The target is flagellin from Fibrobacterota: MRIGTTGNSLFNRNQRSLQSALMRLSTAQRINTASDDASGLAISEQLSSRVRGFRTAGRNVQDAMSAMNVSDGAGERVTDILQRQRELALQAGNGTLSDRDREMMDREFQQLNQEIEEISQNTEFNTQNVAQGSDLTDGNQEISAGPDGGDTIAIPEVDFRPETLGMDTATIATTADAQEALQSIDAALEQVSDQRSEIGSTINRFSTAISTIQTAETNTTAAESAIRDQDMARGIAQLTQEQLLSESSTQAFSLFREISSDHIMNLLQ

The starting binder is a nanobody, numbered sequentially along its chain: EVQLVESGGGLVQAGGSLRLSCVASGIIIEDHRIAWYRQPPGNERDWVATISKIIILYADSVKGRFTVSRDNAKNTLYLQMNSLEPEDTATYYCWDKNNKIWGQGTLVTVSS

Folding the sequences together gives this model.
Amino acid sequence: MRIGTTGNSLFNRNQRSLQSALMRLSTAQRINTASDDASGLAISEQLSSRVRGFRTAGRNVQDAMSAMNVSDGAGERVTDILQRQRELALQAGNGTLSDRDREMMDREFQQLNQEIEEISQNTEFNTQNVAQGSDLTDGNQEISAGPDGGDTIAIPEVDFRPETLGMDTATIATTADAQEALQSIDAALEQVSDQRSEIGSTINRFSTAISTIQTAETNTTAAESAIRDQDMARGIAQLTQEQLLSESSTQAFSLFREISSDHIMNLLQ
Amino acid sequence: EVQLVESGGGLVQAGGSLRLSCVASGIIIEDHRIAWYRQPPGNERDWVATISKIIILYADSVKGRFTVSRDNAKNTLYLQMNSLEPEDTATYYCWDKNNKIWGQGTLVTVSS
């Protein structure tokens, strides 16, 4: 009777397979060694890198959007000041005012110009100026909105300085000057409105980009998990199969021993 | 020294055209906000037009008839006056708003 030898060889092969399956499961990773799946490891690392890239891009876009909201707030304040200056210019254009009255109005007008200058110089987000030209972008004017740095969104240059708006030399000290100032103020209001419209358009693009980035991050995370779960499911199925084969082999071996013993007994009888 | 010198004034009949020049020295005219003003005889000075690097502005009374332009190579500002009316009779001044410097003026007389 040589059945026992065959049963032991089958049992030993199943035990090695079981140990290998257990090792793969015990690390809680799909890929335990480089020999398991080199392209699966590379894909998993690529997906993990993209997830981190999307998270960084999301923060970049949110920061840029917050900076643009601060810039728009400065634009609103500048608009209010320009409207007050417009009121003064209309009053100073009245031919019935004395020269002293116009001079006093001009002092308020110049104080308002100085206030616009202060707003443009002092409006900051994260210590970067966002209302006097290039500080936020540092000349780049684009924000990275993708995981690889290639997807960018342009940021408008925002500059509310009186010299940029054409208000730096404006005065209302005479009726003629008040007429010129009124035209200058209307041009400045249009320029501020144009800049704020571009800020609003850019904020809308950022809101869309944030939604797209979040969806891409979620989908990429799900893809990474599916690759890991697929290997884990296969490993569990293989472990279960090998465990069942080991139990069947043990049961078969015990049955072979029992049958062999009965055959010997019958032969002796 | 900063100086503005106007020229081109003279006598012209109603409906005619005239081109005034304002030659600047001591400044780069492109970098400054320069205005044309006029003073009719016996009246207060009126604003006519303003030009800077960024904008060009006109008084309502001259829109469509007057055009201001700049020749940066010659450092000269021009005021092209078309469809002149007797009411345009005045001494025309160039004004550098940055330095607060007036030119000497050039007389324009429009006869009926």

All structures and binding effects here are computed, not measured.

Problem: Is isoleucine in place of the binder's Thr50 predicted to make it stick better to the target?

Solution: No, predicted binding is far worse. Thr50, in CDR2, hydrogen-bonds to target Glu180, and the variant has no reliable docking position. Isoleucine lacks the hydroxyl, so it probably leaves that carboxylate against a greasy surface.

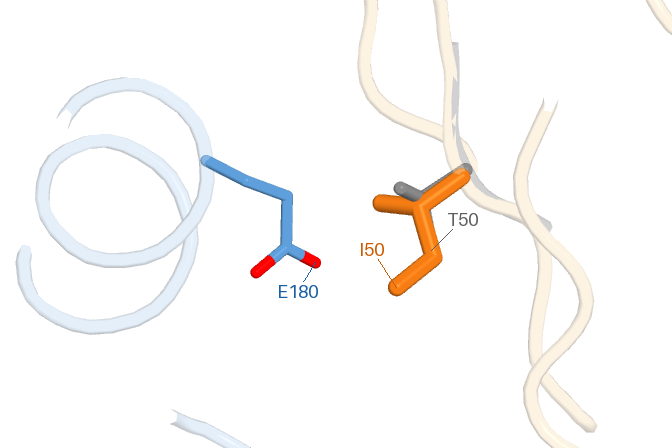
Isoleucine (orange) in place of Thr50 (gray), overlaid on the earlier pose, with target Glu180 (blue). Dashes in these pictures mark polar contacts in a single prediction; the text goes by what most predictions agree on, which may be fewer bonds.

Problem: Which is predicted to bind more strongly, the incumbent or a variant with glycine in place of Arg33, serine in place of Leu57 and phenylalanine in place of Tyr58?

Solution: The incumbent, by a wide predicted margin. Its CDR1 Arg33 forms a salt bridge with target Glu180 and hydrogen-bonds to Ser184 and the Gly166 backbone. In CDR2, Leu57 rests against target Gln183 and Ser184, while Tyr58 only grazes Gln183. The variant cannot be placed with confidence, and no single substitution can be blamed.

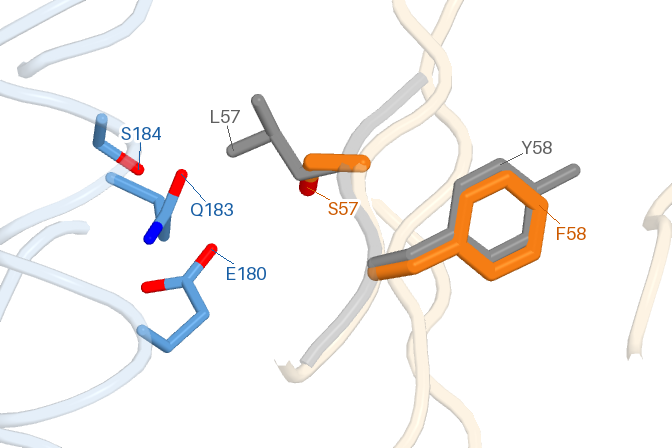
Serine in place of Leu57 and phenylalanine in place of Tyr58, overlaid on the earlier pose, with target Glu180, Gln183 and Ser184.

Problem: Does computed binding rise with isoleucine in place of Arg33, histidine in place of Thr50 and glutamine in place of Ile54?

Solution: It doesn't; predicted binding falls sharply, and no convincing complex emerges. Two partners of target Glu180 change together, along with CDR2's Ile54, which leans on target Thr164. Disrupting the bonds to Glu180 is a plausible cause, though this trial cannot separate the effects.

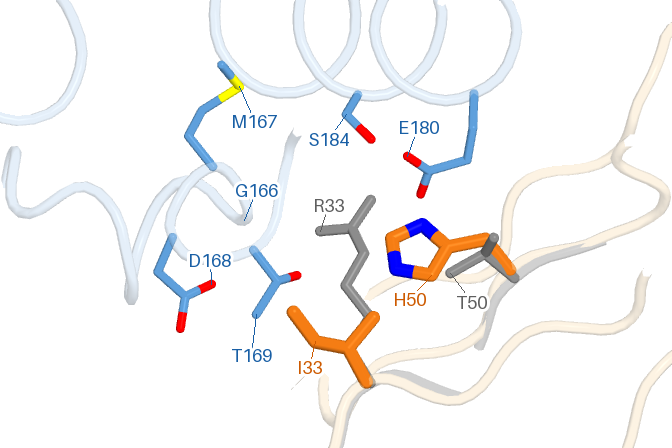
Isoleucine in place of Arg33 and histidine in place of Thr50, overlaid on the earlier pose, with target Gly166, Glu180 and Ser184.

Problem: Is a version with valine in place of Ile54, asparagine in place of Leu57 and tyrosine in place of Lys97 expected to be a better binder?

Solution: No, it is predicted to be much poorer, with no settled pose. Lys97, in CDR3, lies against target Thr169 and forms a salt bridge with Glu180. That charge disappears while both CDR2 positions lose hydrophobic surface, and any of these losses could matter.

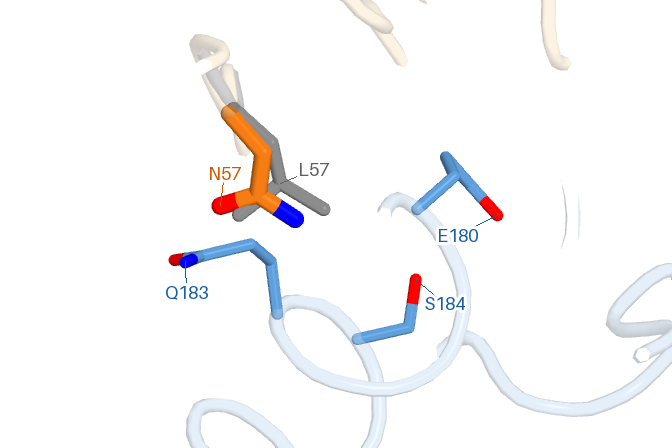
Asparagine in place of Leu57, overlaid on the earlier pose, with target Glu180, Gln183 and Ser184.

Problem: True or false: phenylalanine in place of Ile55 loosens modelled binding.

Solution: False; predicted binding is roughly equal. Ile55, in CDR2, has no steady target contact, whereas the larger ring reaches target Gly166. The binder's Thr50 and Lys97 also gain packing against target Glu180, and Lys97 adds a salt bridge to target Asp177. These extra contacts bring no clear benefit, so the starting design remains the incumbent.

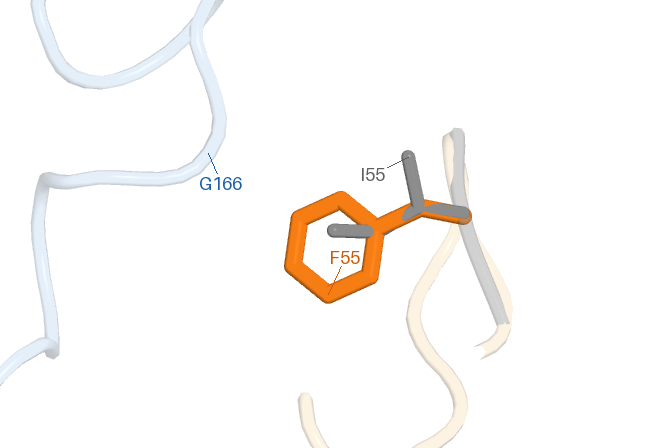
Phenylalanine in place of Ile55, with target Gly166.

Problem: Is it favourable to combine serine in place of Arg33, phenylalanine in place of Ile54 and alanine in place of Leu57?

Solution: No, it is predicted to be strongly unfavourable, and the binder's placement becomes uncertain. Serine cannot reproduce arginine's salt bridge to target Glu180, alanine offers less surface to Gln183 and Ser184, and phenylalanine adds bulk beside Thr164. Their individual costs are unknown.

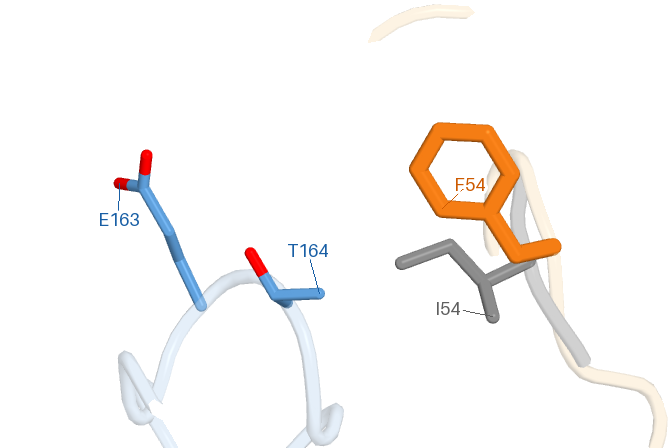
Phenylalanine in place of Ile54, overlaid on the earlier pose, with target Glu163 and Thr164.

Problem: Is aspartate in place of Asn98 expected to make the binder stick better?

Solution: No, computed binding is far worse. Asn98, in CDR3, only brushes target Asp168 and Thr169, yet the variant has no dependable pose. Aspartate is nearly the same shape but negatively charged, which suggests repulsion from Asp168.

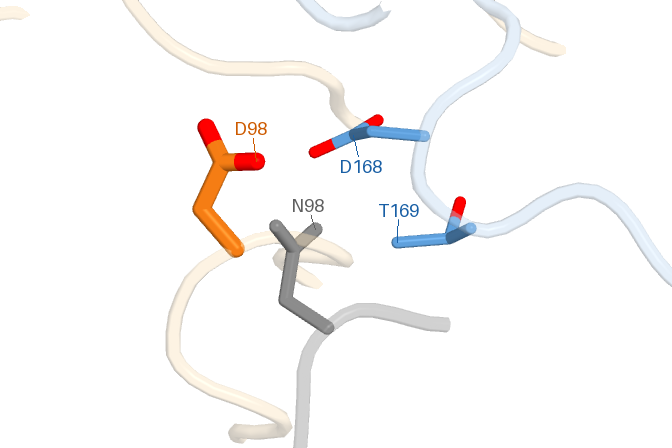
Aspartate in place of Asn98, with target Asp168 and Thr169.

Problem: Which is expected to bind more strongly, the incumbent or a variant with tyrosine in place of Asn98?

Solution: The variant is predicted to be stronger and becomes the incumbent. Where asparagine hardly reached the target loop, tyrosine hydrogen-bonds to Asp168 and rests against Thr169. A long aromatic side chain tipped with a hydrogen-bond donor seems to suit this spot. The binder's Arg33 also gains a hydrogen bond to target Thr169, and its Lys97 gains packing against target Glu180.

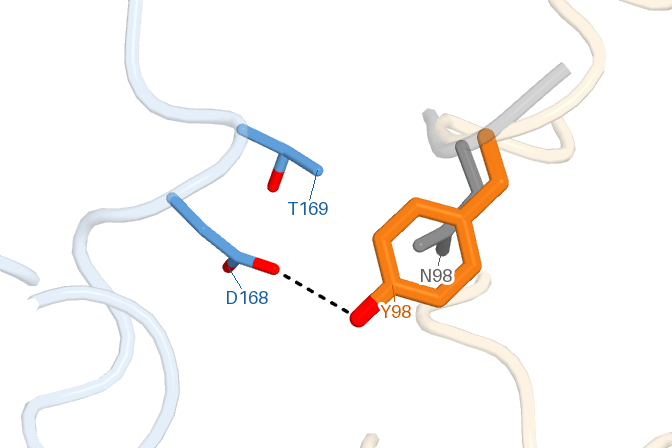
Tyrosine in place of Asn98, with target Asp168 and Thr169.

Problem: Does glutamine in place of Ile54 raise computed binding?

Solution: It does in the prediction, and the substitution is kept. In the incumbent, Ile54 only skims target Glu163, Thr164, Gly166 and Gln191, and glutamine just grazes Thr164. The binder's Arg33 loses its bond to the target's Gly166 backbone, and framework Tyr37 loses its packing against target Ala176. The contacts do not explain the gain.

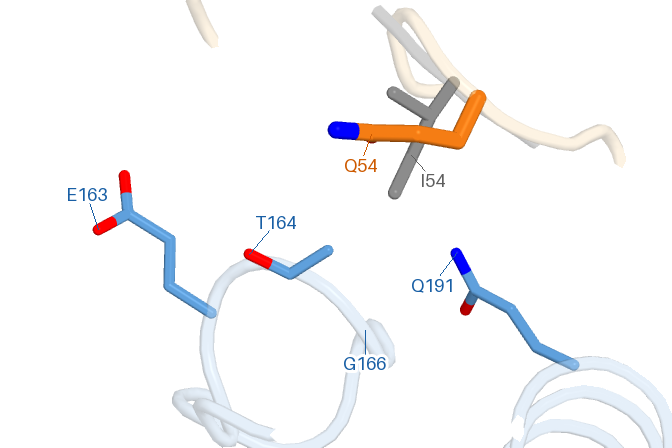
Glutamine in place of Ile54, with target Glu163, Thr164, Gly166 and Gln191.

Problem: Is the version with asparagine in place of Thr50 predicted to be a better binder than the incumbent?

Solution: No, it is modelled as far poorer, without a trustworthy pose. Asparagine could in principle donate a hydrogen bond to target Glu180, as threonine does. Since polar asparagine and branched isoleucine both fail, the site probably needs threonine's small size and precisely placed hydroxyl.

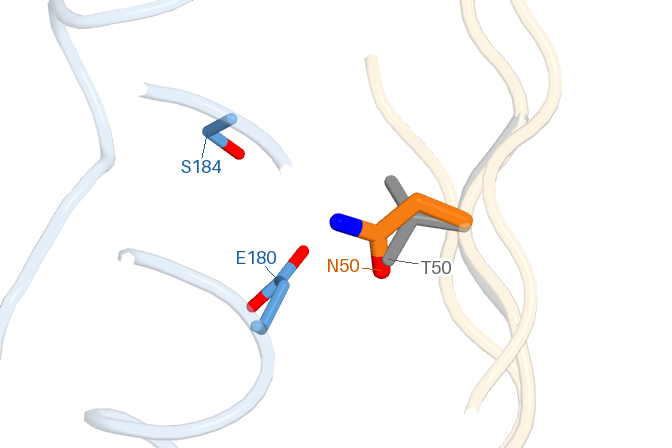
Asparagine in place of Thr50, overlaid on the earlier pose, with target Glu180 and Ser184.

Problem: True or false: histidine in place of Leu57 is expected to make the binder hold less tightly.

Solution: True, predicted binding is much weaker, and no clear docking position remains. Leucine fits against Gln183 and Ser184 on the target helix, a fit that a flat, more polar ring may be unable to copy. This time the cost belongs to position 57 alone.

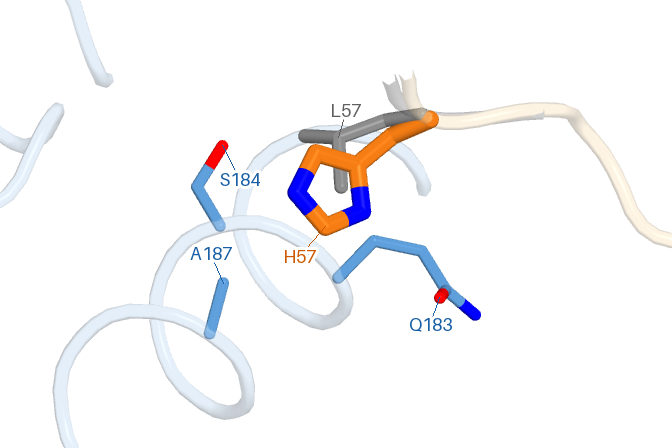
Histidine in place of Leu57, overlaid on the earlier pose, with target Gln183, Ser184 and Ala187.

Problem: With Tyr98 and Gln54 now in the binder, is phenylalanine in place of Ile55 favourable?

Solution: Yes, it is predicted to be favourable and is carried forward. Ile55 by now touches target Ala187. The ring instead settles against Gly166, where the lack of a side chain leaves backbone accessible, and the binder's Gln54 gains a hydrogen bond to the target's Glu163 backbone. The same substitution was neutral earlier, so its value appears to depend on the rest of the binder.

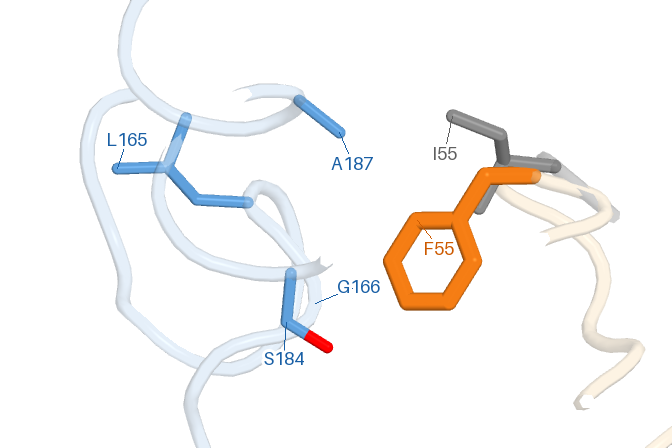
Phenylalanine in place of Ile55, with target Leu165, Gly166, Ser184 and Ala187.

Problem: Is lysine in place of Arg33 expected to make the binder stick better?

Solution: No, predicted binding stays roughly where it was, and the incumbent stands. Arg33 has changed partners since the start: it now lies against target Gly166, forms a salt bridge with Asp168 and hydrogen-bonds to Thr169. Lysine keeps both polar interactions and packs against Thr169, suggesting that either positive side chain serves. Framework Lys63 also gains a hydrogen bond to target Gln183.

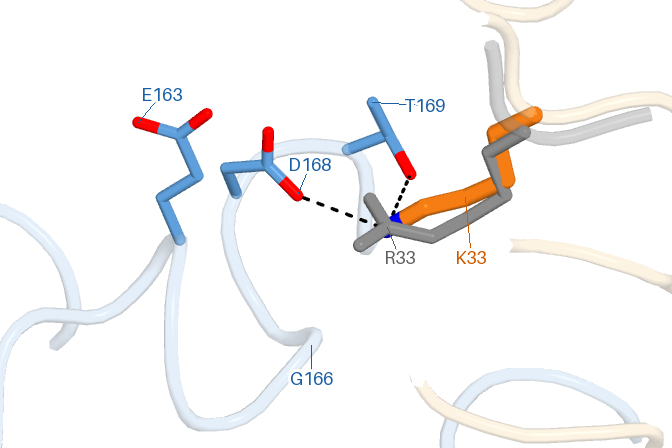
Lysine in place of Arg33, with target Glu163, Gly166, Asp168 and Thr169.

Problem: Which is predicted to bind more strongly, the incumbent or a variant with lysine in place of Arg33, glutamate in place of Lys53 and lysine in place of Gln54?

Solution: Neither; they look equivalent in the prediction, so the incumbent stays. Lys33 again holds target Asp168 and Thr169, and the binder's Lys63 again reaches target Gln183. CDR2 position 53 makes no lasting contact with either charge. Lys54 gives up the bond to the target's Glu163 backbone and merely brushes Thr164.

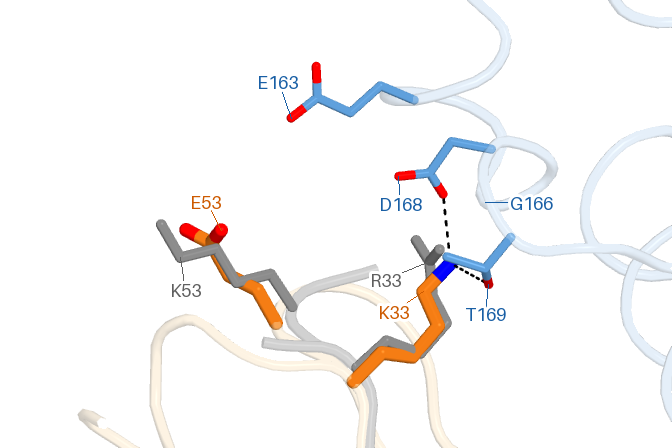
Lysine in place of Arg33 and glutamate in place of Lys53, with target Glu163, Gly166, Asp168 and Thr169.

Problem: Does alanine in place of Lys97 raise predicted binding?

Solution: It doesn't; computed binding drops steeply, leaving the pose unresolved. A methyl group cannot replace lysine's salt bridge to target Glu180 and is probably too short to rest against Thr169. Charge, reach or both may be needed.

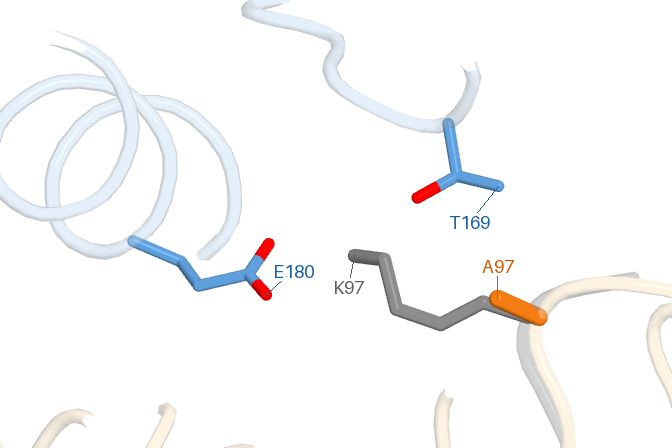
Alanine in place of Lys97, overlaid on the earlier pose, with target Thr169 and Glu180.

Problem: Is the version with aspartate in place of Tyr98 modelled as a better binder?

Solution: No, it is expected to be far poorer. Tyrosine's packing against target Thr169 dwindles to a glancing touch. Aspartate has now lost to both asparagine and tyrosine here, so negative charge near target Asp168 probably adds to the cost of losing the ring.

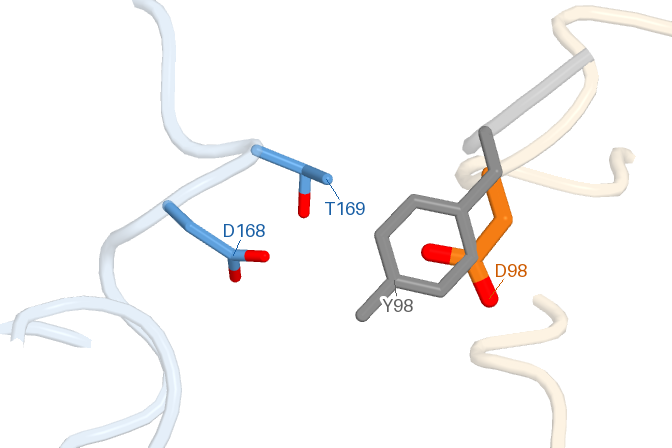
Aspartate in place of Tyr98, with target Asp168 and Thr169.

Problem: True or false: a variant with lysine in place of Arg33, lysine in place of Gln54 and alanine in place of Asn99 is expected to bind less tightly than the incumbent.

Solution: False; it is predicted to bind more tightly, and all three substitutions are kept. Lys33 preserves the bonds to target Asp168 and Thr169, while Lys54 trades the bond to target Glu163 for a light touch on Thr164. CDR3 position 99 has no steady contact before or after. The new hydrogen bonds come from the framework: Tyr37 to target Glu180, and Asp60 and Lys63 to target Gln183. The binder may sit slightly differently, but no single substitution can take the credit.

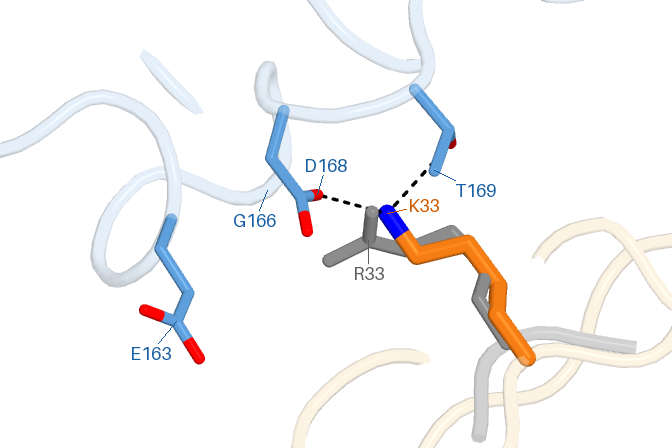
Lysine in place of Arg33, with target Glu163, Gly166, Asp168 and Thr169.

The best design, predicted to bind far better than the start, carries Lys33, Lys54, Phe55, Tyr98 and Ala99: EVQLVESGGGLVQAGGSLRLSCVASGIIIEDHKIAWYRQPPGNERDWVATISKKFILYADSVKGRFTVSRDNAKNTLYLQMNSLEPEDTATYYCWDKYAKIWGQGTLVTVSS

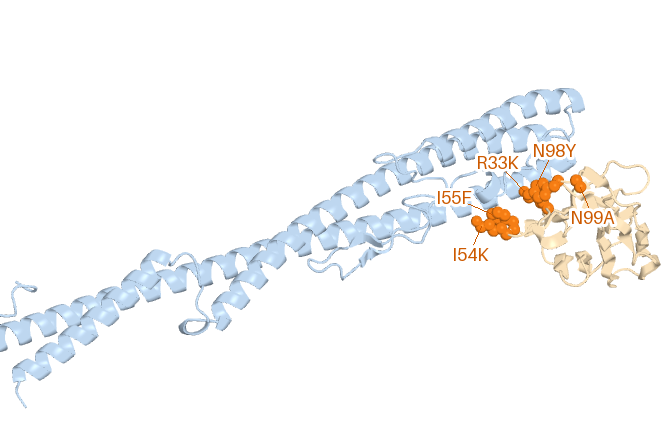
The final complex, with the target pale blue, the binder pale orange and side chains that differ from the start as orange spheres.

The predictions favour a binder that meets this acidic surface with positive charges and hydrogen-bond donors. On the target helix, Glu180 takes a salt bridge from the binder's Lys97 and hydrogen bonds from its Thr50 and Tyr37, the last of which also bonds to target Asp177. The binder's Trp47 and Leu57 supply hydrophobic packing along the helix from Ala176 to Ser184, while its Asp60 and Lys63 bond to target Gln183.

At the target loop, Asp168 and Thr169 favour lysine or arginine at binder position 33 and tyrosine at 98. Phenylalanine at 55 can help in the right setting, ultimately covering target Leu165, Gly166, Ala187 and Gln191. Binder positions 53, 54 and 99 appear more open to change. The predictions argue against aspartate at 98, against replacing Thr50, Leu57 or Lys97, and against combinations that strip the positive charge from position 33.